Designing a nanobody against LptE

The target is the bacterial LPS-assembly lipoprotein LptE: MWFSKFLSFLSLCCLLTACGFHPLYTPNQCGDISYPIKIATILDRDGQILRNYLVDRLTPEGSPAHPKYTLEINLNDAIRSTGIRRDETTSRMEAILTASLILKDAKTNKVLYTHTVRTVNSYSILNQNYYSDLVAAVYARREAIRLLSDKITLYLTNYIDSHP

The starting nanobody, numbered sequentially along the chain, is: QVQLVESGGGLVQVGGSLRLSCVVSGSYDGFIYIGWYRQAPGKRREMVADIDIPGDIVYAGSVKGRFTISRDNAKKTSYLQMNNVKPEDTGVYYCRLENFNVYWGQGTQVTVSS

Predicted complex (target, then binder):
């Protein structure tokens, strides 16, 4: 009986010590890594939005004074119909974003890394309100740009971190 | 089906102001984007300012703080207020509307003189 109570207490103590391995849910930590990348201007509206996302992810303290890399991006976008109702009206649309990345050595202008990244985001045409369908298109495209920025960040940081 | 007519272009002195208008006509019920593009001689057409249907505005870096885009929904008109103009602002200014199709105006010339 006394030994059984001791074992129960020991088991409870072991459970308490497991708390140290919880994945830490934290907001962004102080000292986020800022990469030595100069991000070139990306043309047009979606390009400006994409560049802003990339600045936040890669160079949150602004453009570096002495960049090691220059990032150039060509962005192409398209919208297409993918779903047809029985009355032959469109029921689904796709926002398609394709980014061609060129990472260069900032000093020599030599191409170091190229990659093509693509995102597809689809949305329904409800035909209840044309205004609401247009708003849905804007938000689907904005979300596609955000997702594209996450993929670009992943590819670039993986490359840079593996090539010191 | 959708037509865009620009007006308000012309000659303006450096540091001066000019207001461009784009009237949208024809059968449409809205836009995804409406905005202004420009093309200088020997250069590619570039975005100047753009409004999406929720009302978010994007400016090119070269005009931010000097130009203001606005819209009057009742008049189906987009405006570009150009303040403190510079010689590099010279070019043909095009109105652009995107819904599920893209429409362009014929353009209006803006010339900045010293």
């Amino acid at each position: 009986m006394w030994f059984s109570k001791f074992l129960s207490f020991l088991s409870l103590c072991c459970l308490l010590t497991a708390c140290g391995f919880h994945p830490l849910y934290t907001p962004n930590q102080c000292g986020d890594i800022s990469y030595p990348i100069k991000i070139a201007t990306i043309l047009d509206r979606d390009g400006q939005i994409l560049r802003n996302y990339l600045v936040d992810r890669l160079t949150p303290e602004g453009s570096p004074a002495h960049p090691k890399y220059t990032l150039e991006i060509n962005l192409n976008d398209a919208i297409r119909s993918t779903g047809i109702r029985r009355d032959e009206t469109t029921s689904r649309m796709e926002a398609i974003l394709t980014a061609s990345l060129i990472l260069k050595d900032a000093k020599t202008n030599k191409v170091l890394y190229t990659h093509t990244v693509r995102t597809v985001n689809s949305y329904s045409i409800l035909n209840q309100n044309y205004y609401s369908d247009l708003v849905a298109a804007v938000y689907a495209r904005r979300e596609a740009i955000r997702l594209l920025s996450d993929k670009i960040t992943l590819y670039l940081t993986n490359y840079i971190d593996s090539h010191p | 089906q959708v037509q865009l007519v620009e007006s308000g272009g012309g000659l303006v002195q450096v540091g001066g102001s000019l207001r461009l208008s784009c009237v949208v006509s024809g059968s449409y019920d809205g836009f995804i984007y409406i905005g202004w593009y420009r093309q200088a001689p020997g250069k590619r057409r570039e975005m100047v300012a753009d409004i999406d249907i929720p009302g978010d505005i994007v400016y090119a870096g070269s005009v931010k703080g000097r130009f203001t885009i606005s819209r009057d929904n009742a008049k189906k008109t987009s405006y570009l207020q150009m303040n403190n103009v510079k010689p590099e602002d010279t070019g043909v200014y095009y109105c652009r509307l995107e819904n599920f199709n893209v429409y362009w105006g014929q353009g209006t010339q803006v010339t900045v003189s010293s």

All structures and outcomes here are computed predictions that no experiment has verified.

The first design, p.Tyr33Trp/p.Pro54Phe, is predicted to stabilize the complex relative to the start. In CDR1, Tyr33 lies against the target's Arg45 and Arg141, whereas tryptophan meets Arg45 and Ile49. In CDR2, phenylalanine keeps proline's contacts with the target's Val138 and Tyr139 and adds Val135. The binder's Glu98 also switches its salt bridge from Arg141 to Arg45. Larger rings plausibly cover more of these helical surfaces, though the credit cannot be divided between them. Both mutations enter the running best.

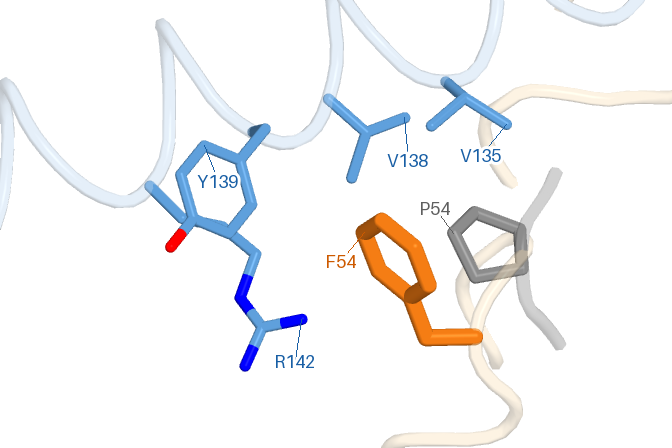
The p.Pro54Phe site, with the old side chain in gray, the new one in orange and the target's Val135, Val138, Tyr139 and Arg142 in blue. Only one of the repeated predictions is pictured each time, with dashes for its possible hydrogen bonds; the text follows the consensus of the predictions, so the two can differ.

Next, p.Asp50Asn in CDR2 ranks higher and is carried forward. Aspartate forms a salt bridge with the target's Arg45, while asparagine rests against that arginine without the charge. The contacts alone do not explain the gain. With the binder's Glu98 already paired to Arg45, another partly buried acid may cost more in lost hydration than it returns.

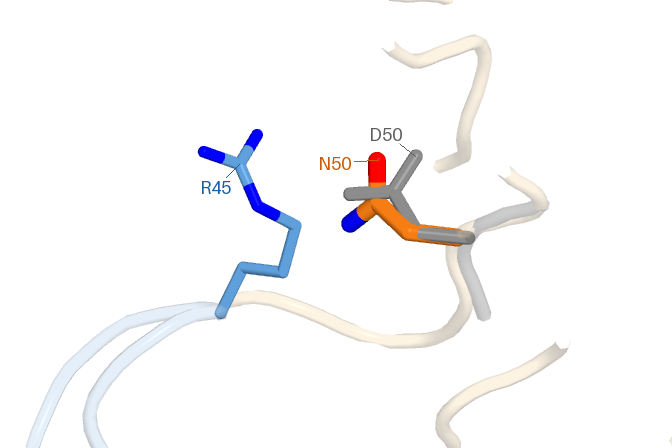
The p.Asp50Asn mutation beside the target's Arg45.

With p.Asp29Gln in CDR1, the ranking is essentially unchanged. Both side chains lie against the target's Tyr130, suggesting that this contact depends little on charge or exact length. Asp29 stays.

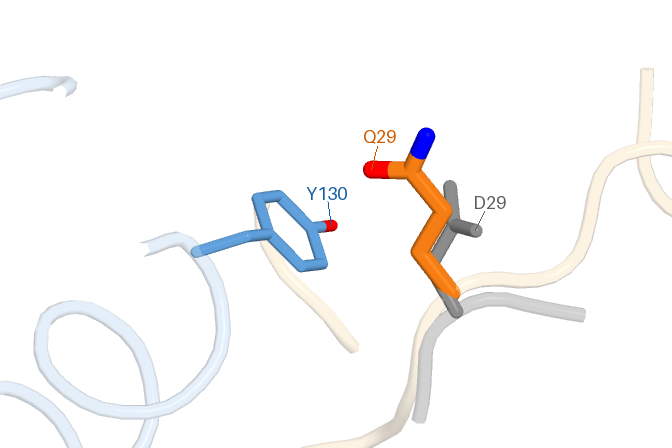
The p.Asp29Gln mutation and the target's Tyr130.

The CDR1 mutation p.Phe31Tyr ranks about level with the running best. Either ring only grazes the target's Leu134, so the added hydroxyl seems to have little to work with. Phe31 is retained.

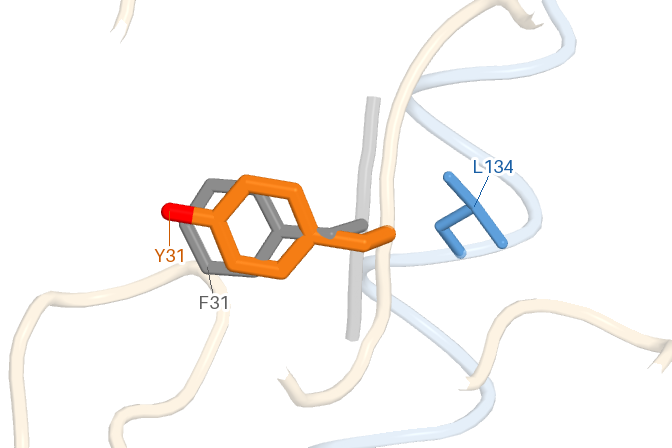
The p.Phe31Tyr mutation near the target's Leu134.

In CDR3, p.Arg96Thr is predicted to destabilize the complex greatly. The binder's Arg96 sits close to the target's Arg45, an apparent repulsion, and threonine makes no lasting contact with the target. The framework's Arg44 gains a contact with the target's Leu43, but the binder's Ile53 and Phe100 lose Tyr131 and Asp133, respectively. Arg96 may support the shape of the binding loops, which would outweigh its awkward charge, and it stays.

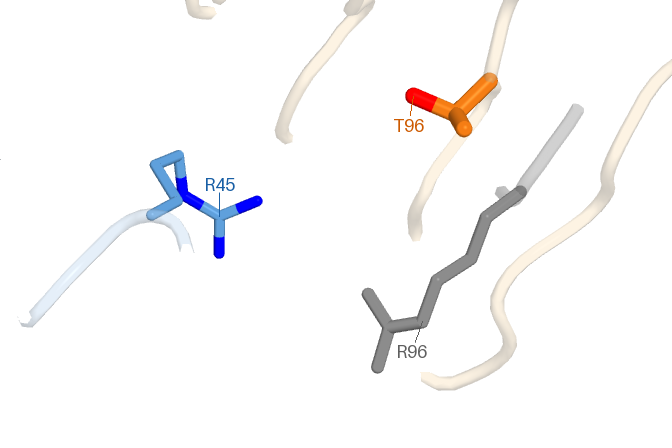
The p.Arg96Thr mutation and the target's Arg45.

The design with p.Ile53Val in CDR2 ranks lower. Isoleucine spans the target's Tyr131, Val135 and Val138, but valine, one carbon smaller, reaches only Tyr131. This hydrophobic stretch of helix appears to need the extra reach, so Ile53 remains.

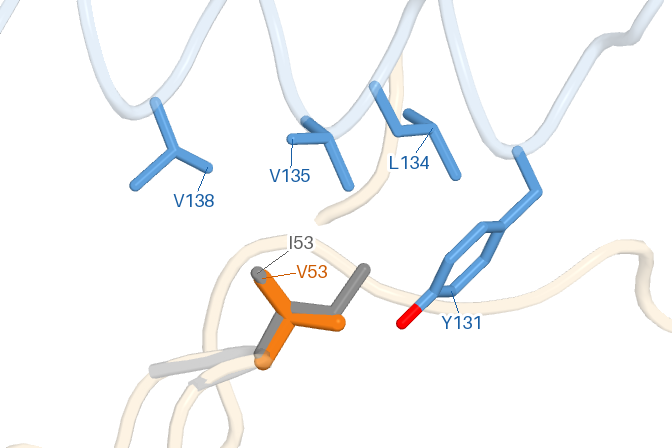
The p.Ile53Val mutation among the target's Tyr131, Leu134, Val135 and Val138.

Restoring the original CDR2 residue with p.Phe54Pro ranks far lower. Phenylalanine covers the target's Val135, Val138 and Tyr139, and with proline the binder has no reliably predicted placement. This isolates one mutation from the first design and shows that the running best relies on Phe54, probably for its broad nonpolar face. It does not tell us what Trp33 contributes.

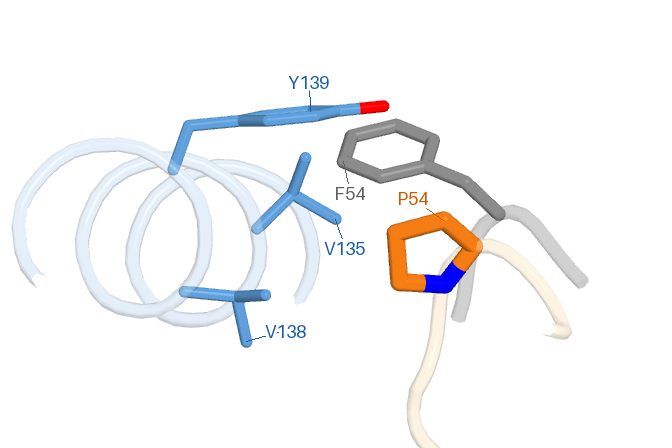
The p.Phe54Pro mutation with the target's Val135, Val138 and Tyr139.

Introducing p.Asn99Asp in CDR3 is predicted to destabilize the complex. Asparagine leans on the target's Tyr130. Aspartate keeps that contact, hydrogen bonds to the tyrosine and also touches Leu134, while the binder's neighboring Phe100 loses the target's Ala137. The new bond may not repay that loss and the cost of putting a charge against a largely nonpolar surface. Asn99 is kept.

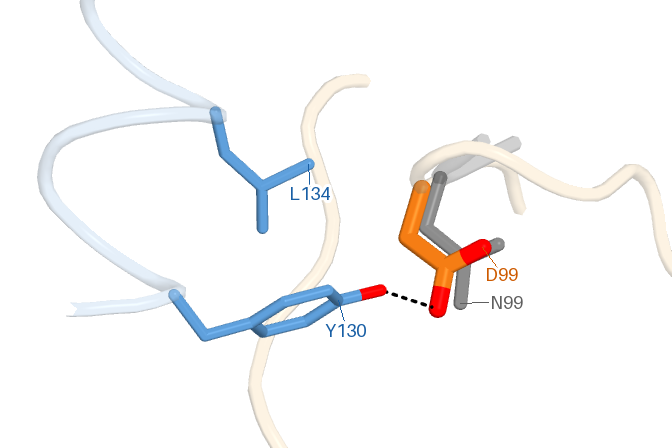
The p.Asn99Asp mutation beside the target's Tyr130 and Leu134.

For p.Asp52Trp in CDR2, the prediction is a strong destabilization. Aspartate touches the target's Val138 and forms a salt bridge with Arg142, whereas the tryptophan design yields no trustworthy arrangement of the complex. Lost charge, excess bulk or both could be responsible. Asp52 stays.

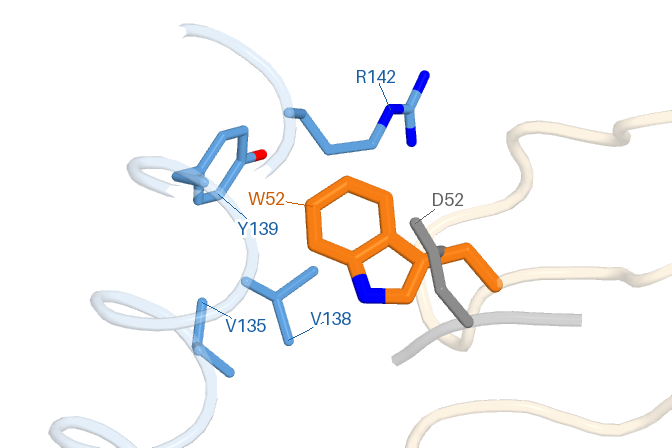
The p.Asp52Trp mutation near the target's Val135, Val138, Tyr139 and Arg142.

The p.Asn50Tyr design ranks far below the running best and is set aside. Asparagine fits against the target's Arg45, but with tyrosine the docking becomes uncertain. Aromatic rings often stack well on arginine, yet this CDR2 site probably lacks room for one.

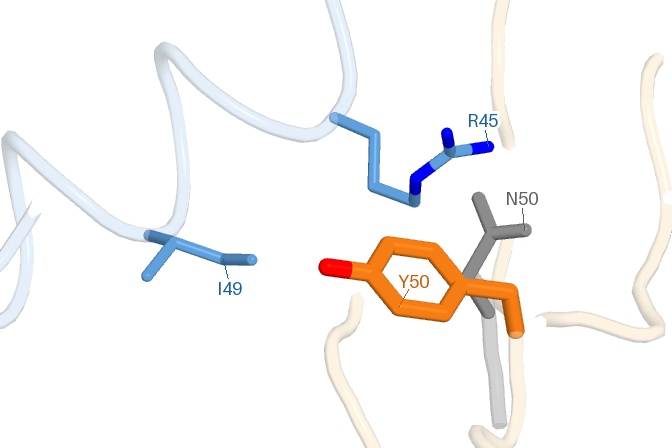
The p.Asn50Tyr mutation with the target's Arg45 and Ile49.

Together, p.Asn50Lys/p.Glu98Leu are predicted to destabilize the complex severely. In the running best, Asn50 touches the target's Arg45 and Glu98 in CDR3 forms a salt bridge with it. The variant has no dependable binding geometry. Adding a positive charge near that arginine while removing its acidic partner is a likely cause, although neither mutation can be blamed individually. Both are dropped.

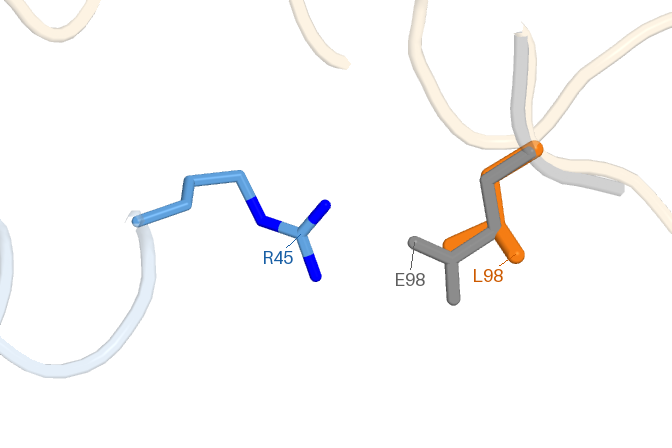
The p.Glu98Leu mutation by the target's Arg45, with the variant overlaid on the earlier design's pose.

In CDR3, p.Phe100Ile ranks much lower. The phenyl ring lies across the target's Tyr130, Asp133, Leu134 and Ala137, where isoleucine holds no consistent contact. A backbone hydrogen bond from the binder's Gly61 to the target's Gln48 also disappears. Hydrophobicity alone seems insufficient here, and the reach and flat shape of Phe100 probably matter. It is retained.

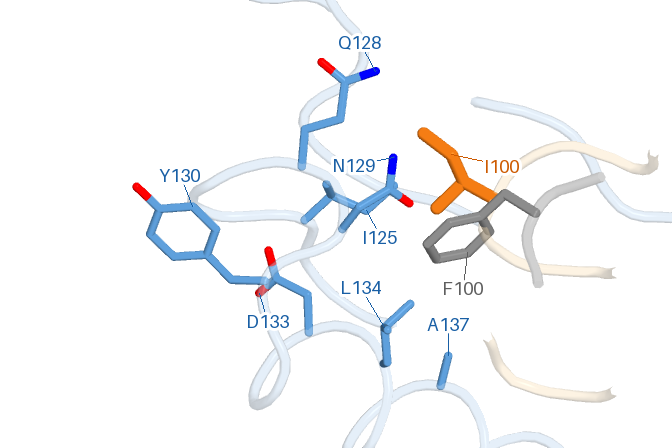
The p.Phe100Ile mutation with target residues including Tyr130, Asp133, Leu134 and Ala137.

The combination p.Phe31Trp/p.Asn50Asp ranks lower. Tryptophan, like phenylalanine, only brushes the target's Leu134, and aspartate restores the salt bridge to Arg45. The binder's Trp33 shifts from the target's Ile49 to Arg141, Gly61 loses its hydrogen bond to Gln48, and Phe100 loses Ala137. The result agrees with the earlier preference for asparagine at position 50, though Trp31 may contribute too. Neither mutation is kept.

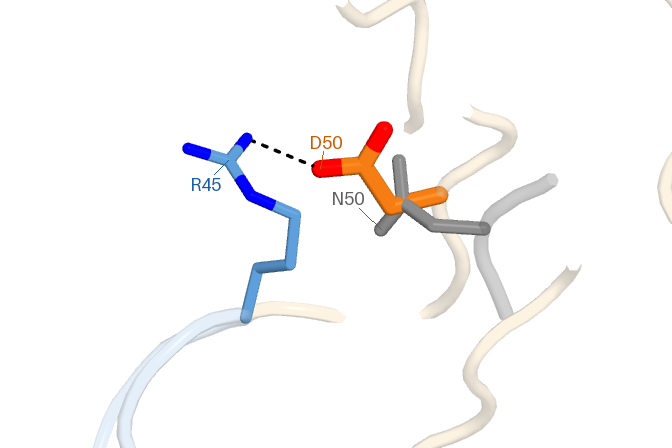
The p.Asn50Asp mutation next to the target's Arg45.

With p.Ile32Met in CDR1, the complex is predicted to be greatly stabilized. Isoleucine and methionine both contact the target's Leu134 and Val138, so a change of partners cannot explain the gain. Methionine is unbranched and flexible, and may settle more snugly between these residues, which lie a helical turn apart. Met32 joins the running best.

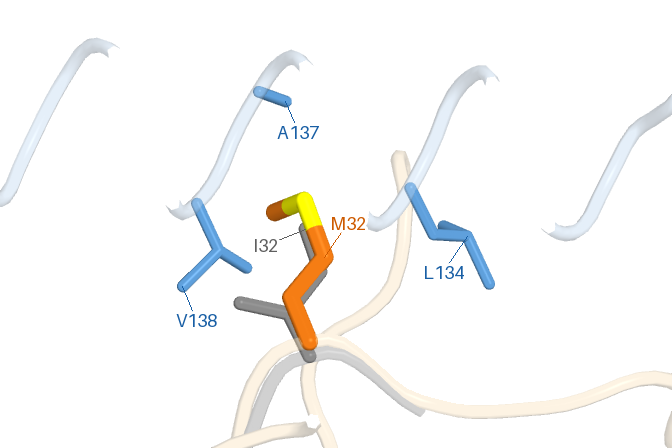
The p.Ile32Met mutation against the target's Leu134, Ala137 and Val138.

The CDR2 mutation p.Asp56Glu leaves the ranking about where it was. Both acids form a salt bridge with the target's Arg142, and the longer glutamate also lies against that side chain. The site appears to tolerate either length when the charge is preserved. Asp56 stays.

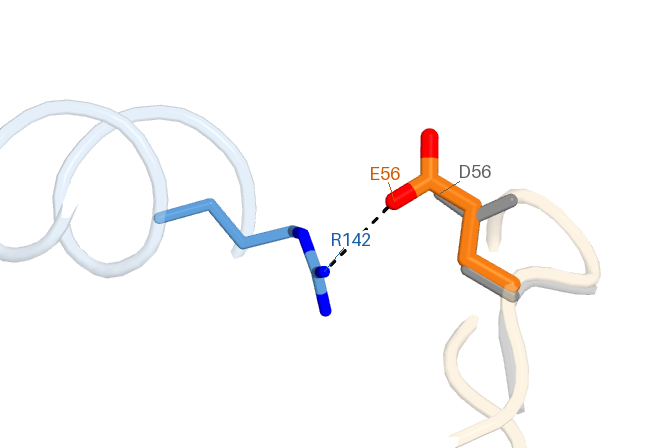
The p.Asp56Glu mutation and the target's Arg142.

Pairing p.Asn50Gln/p.Asn99Phe gives a design that ranks far lower. In the running best, Asn50 touches the target's Arg45 and Asn99 now hydrogen bonds to Tyr130. The variant cannot be placed on the target with confidence. Glutamine may crowd position 50, and phenylalanine cannot make the side-chain hydrogen bond at 99, but their effects are not separated. Both asparagines remain.

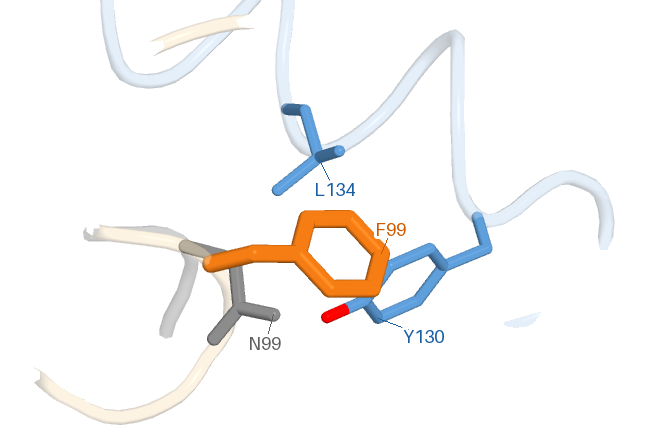
The p.Asn99Phe mutation near the target's Tyr130 and Leu134, with the variant overlaid on the earlier design's pose.

The design carrying p.Val58Leu/p.Phe100Trp is predicted to destabilize the complex. In CDR2, leucine keeps valine's contacts with the target's Gln48 and Ile49 and adds Arg45. Phe100 by now covers the target's Ile125, Tyr130, Asp133, Leu134 and Ala137, and tryptophan trades Tyr130 for Gln128, hydrogen bonding to its backbone. The binder's Met32 gains the target's Ala137, but Asp52 loses Val138 and Asn99 loses its bond to Tyr130. The extra bulk may nudge the loops out of place, and the pair is not adopted.

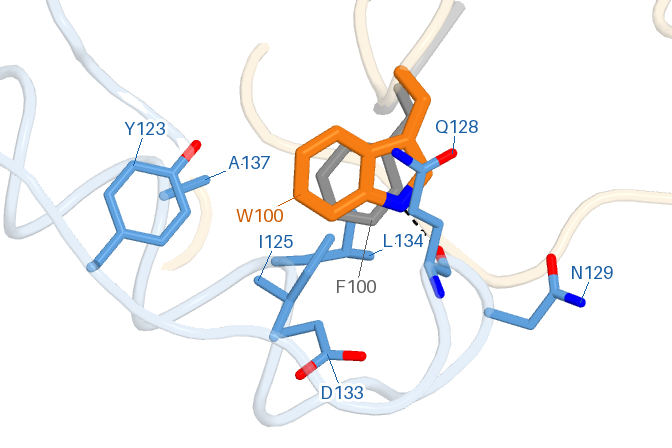
The p.Phe100Trp mutation with target residues including Ile125, Gln128, Asp133, Leu134 and Ala137.

With p.Val58Leu/p.Phe100Tyr, the design ranks below the running best. Leucine again adds the target's Arg45. Tyrosine hydrogen bonds to the backbone of the target's Asp133 and keeps Leu134, but gives up Ile125, Tyr130 and Ala137. The binder's Asn99 gains the target's Leu134, while Asp52 again loses Val138. A hydrogen bond seems a poor exchange for broad ring contact, although Leu58 could be at fault in both of these designs. Val58 and Phe100 stay.

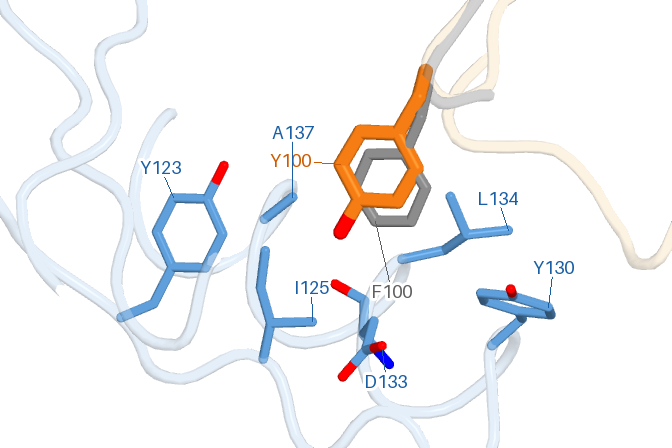
The p.Phe100Tyr mutation with target residues including Ile125, Tyr130, Asp133, Leu134 and Ala137.

The best design overall is p.Ile32Met/p.Tyr33Trp/p.Asp50Asn/p.Pro54Phe, which ranks far higher than the start and has a confidently predicted interface: QVQLVESGGGLVQVGGSLRLSCVVSGSYDGFMWIGWYRQAPGKRREMVANIDIFGDIVYAGSVKGRFTISRDNAKKTSYLQMNNVKPEDTGVYYCRLENFNVYWGQGTQVTVSS

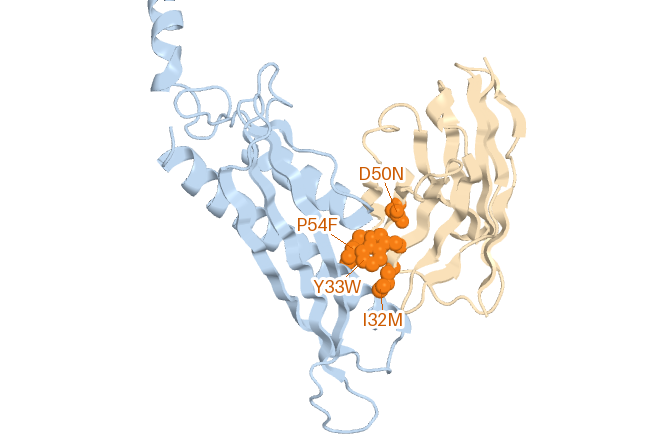
The final complex, with the target in pale blue, the binder in pale orange and the side chains that differ from the start as orange spheres.

The predictions favor a binder that covers the target's helical surface from Tyr130 to Tyr139 with well-fitted nonpolar side chains. That means flexible methionine at binder position 32 against Leu134 and Val138, isoleucine at 53 reaching from Tyr131 to Val138, phenylalanine at 54 over Val135, Val138 and Tyr139, and phenylalanine at 100 across Tyr130, Leu134 and Ala137. Neutral Asn99 supplies a hydrogen bond to the target's Tyr130.

Around the target's arginines, the predictions favor selective charge pairing. The binder's Asp52 and an acid at 56 meet Arg142, while Glu98 pairs with Arg45 alongside a small, neutral Asn50. The binder's Trp33 rests on Arg45, Val138 and Arg141, and Val58 on Gln48 and Ile49, though neither was tested alone. Binder positions 29 and 31 appear tolerant of conservative changes.

The changes to avoid, by these predictions, are bulk at binder positions 50 and 52, an acid at 50 or 99, smaller side chains at 53, 54 or 100, and trading Arg96 for threonine to relieve its apparent repulsion. An added salt bridge or hydrogen bond is not enough to predict a more stable complex, especially when nearby packing is lost.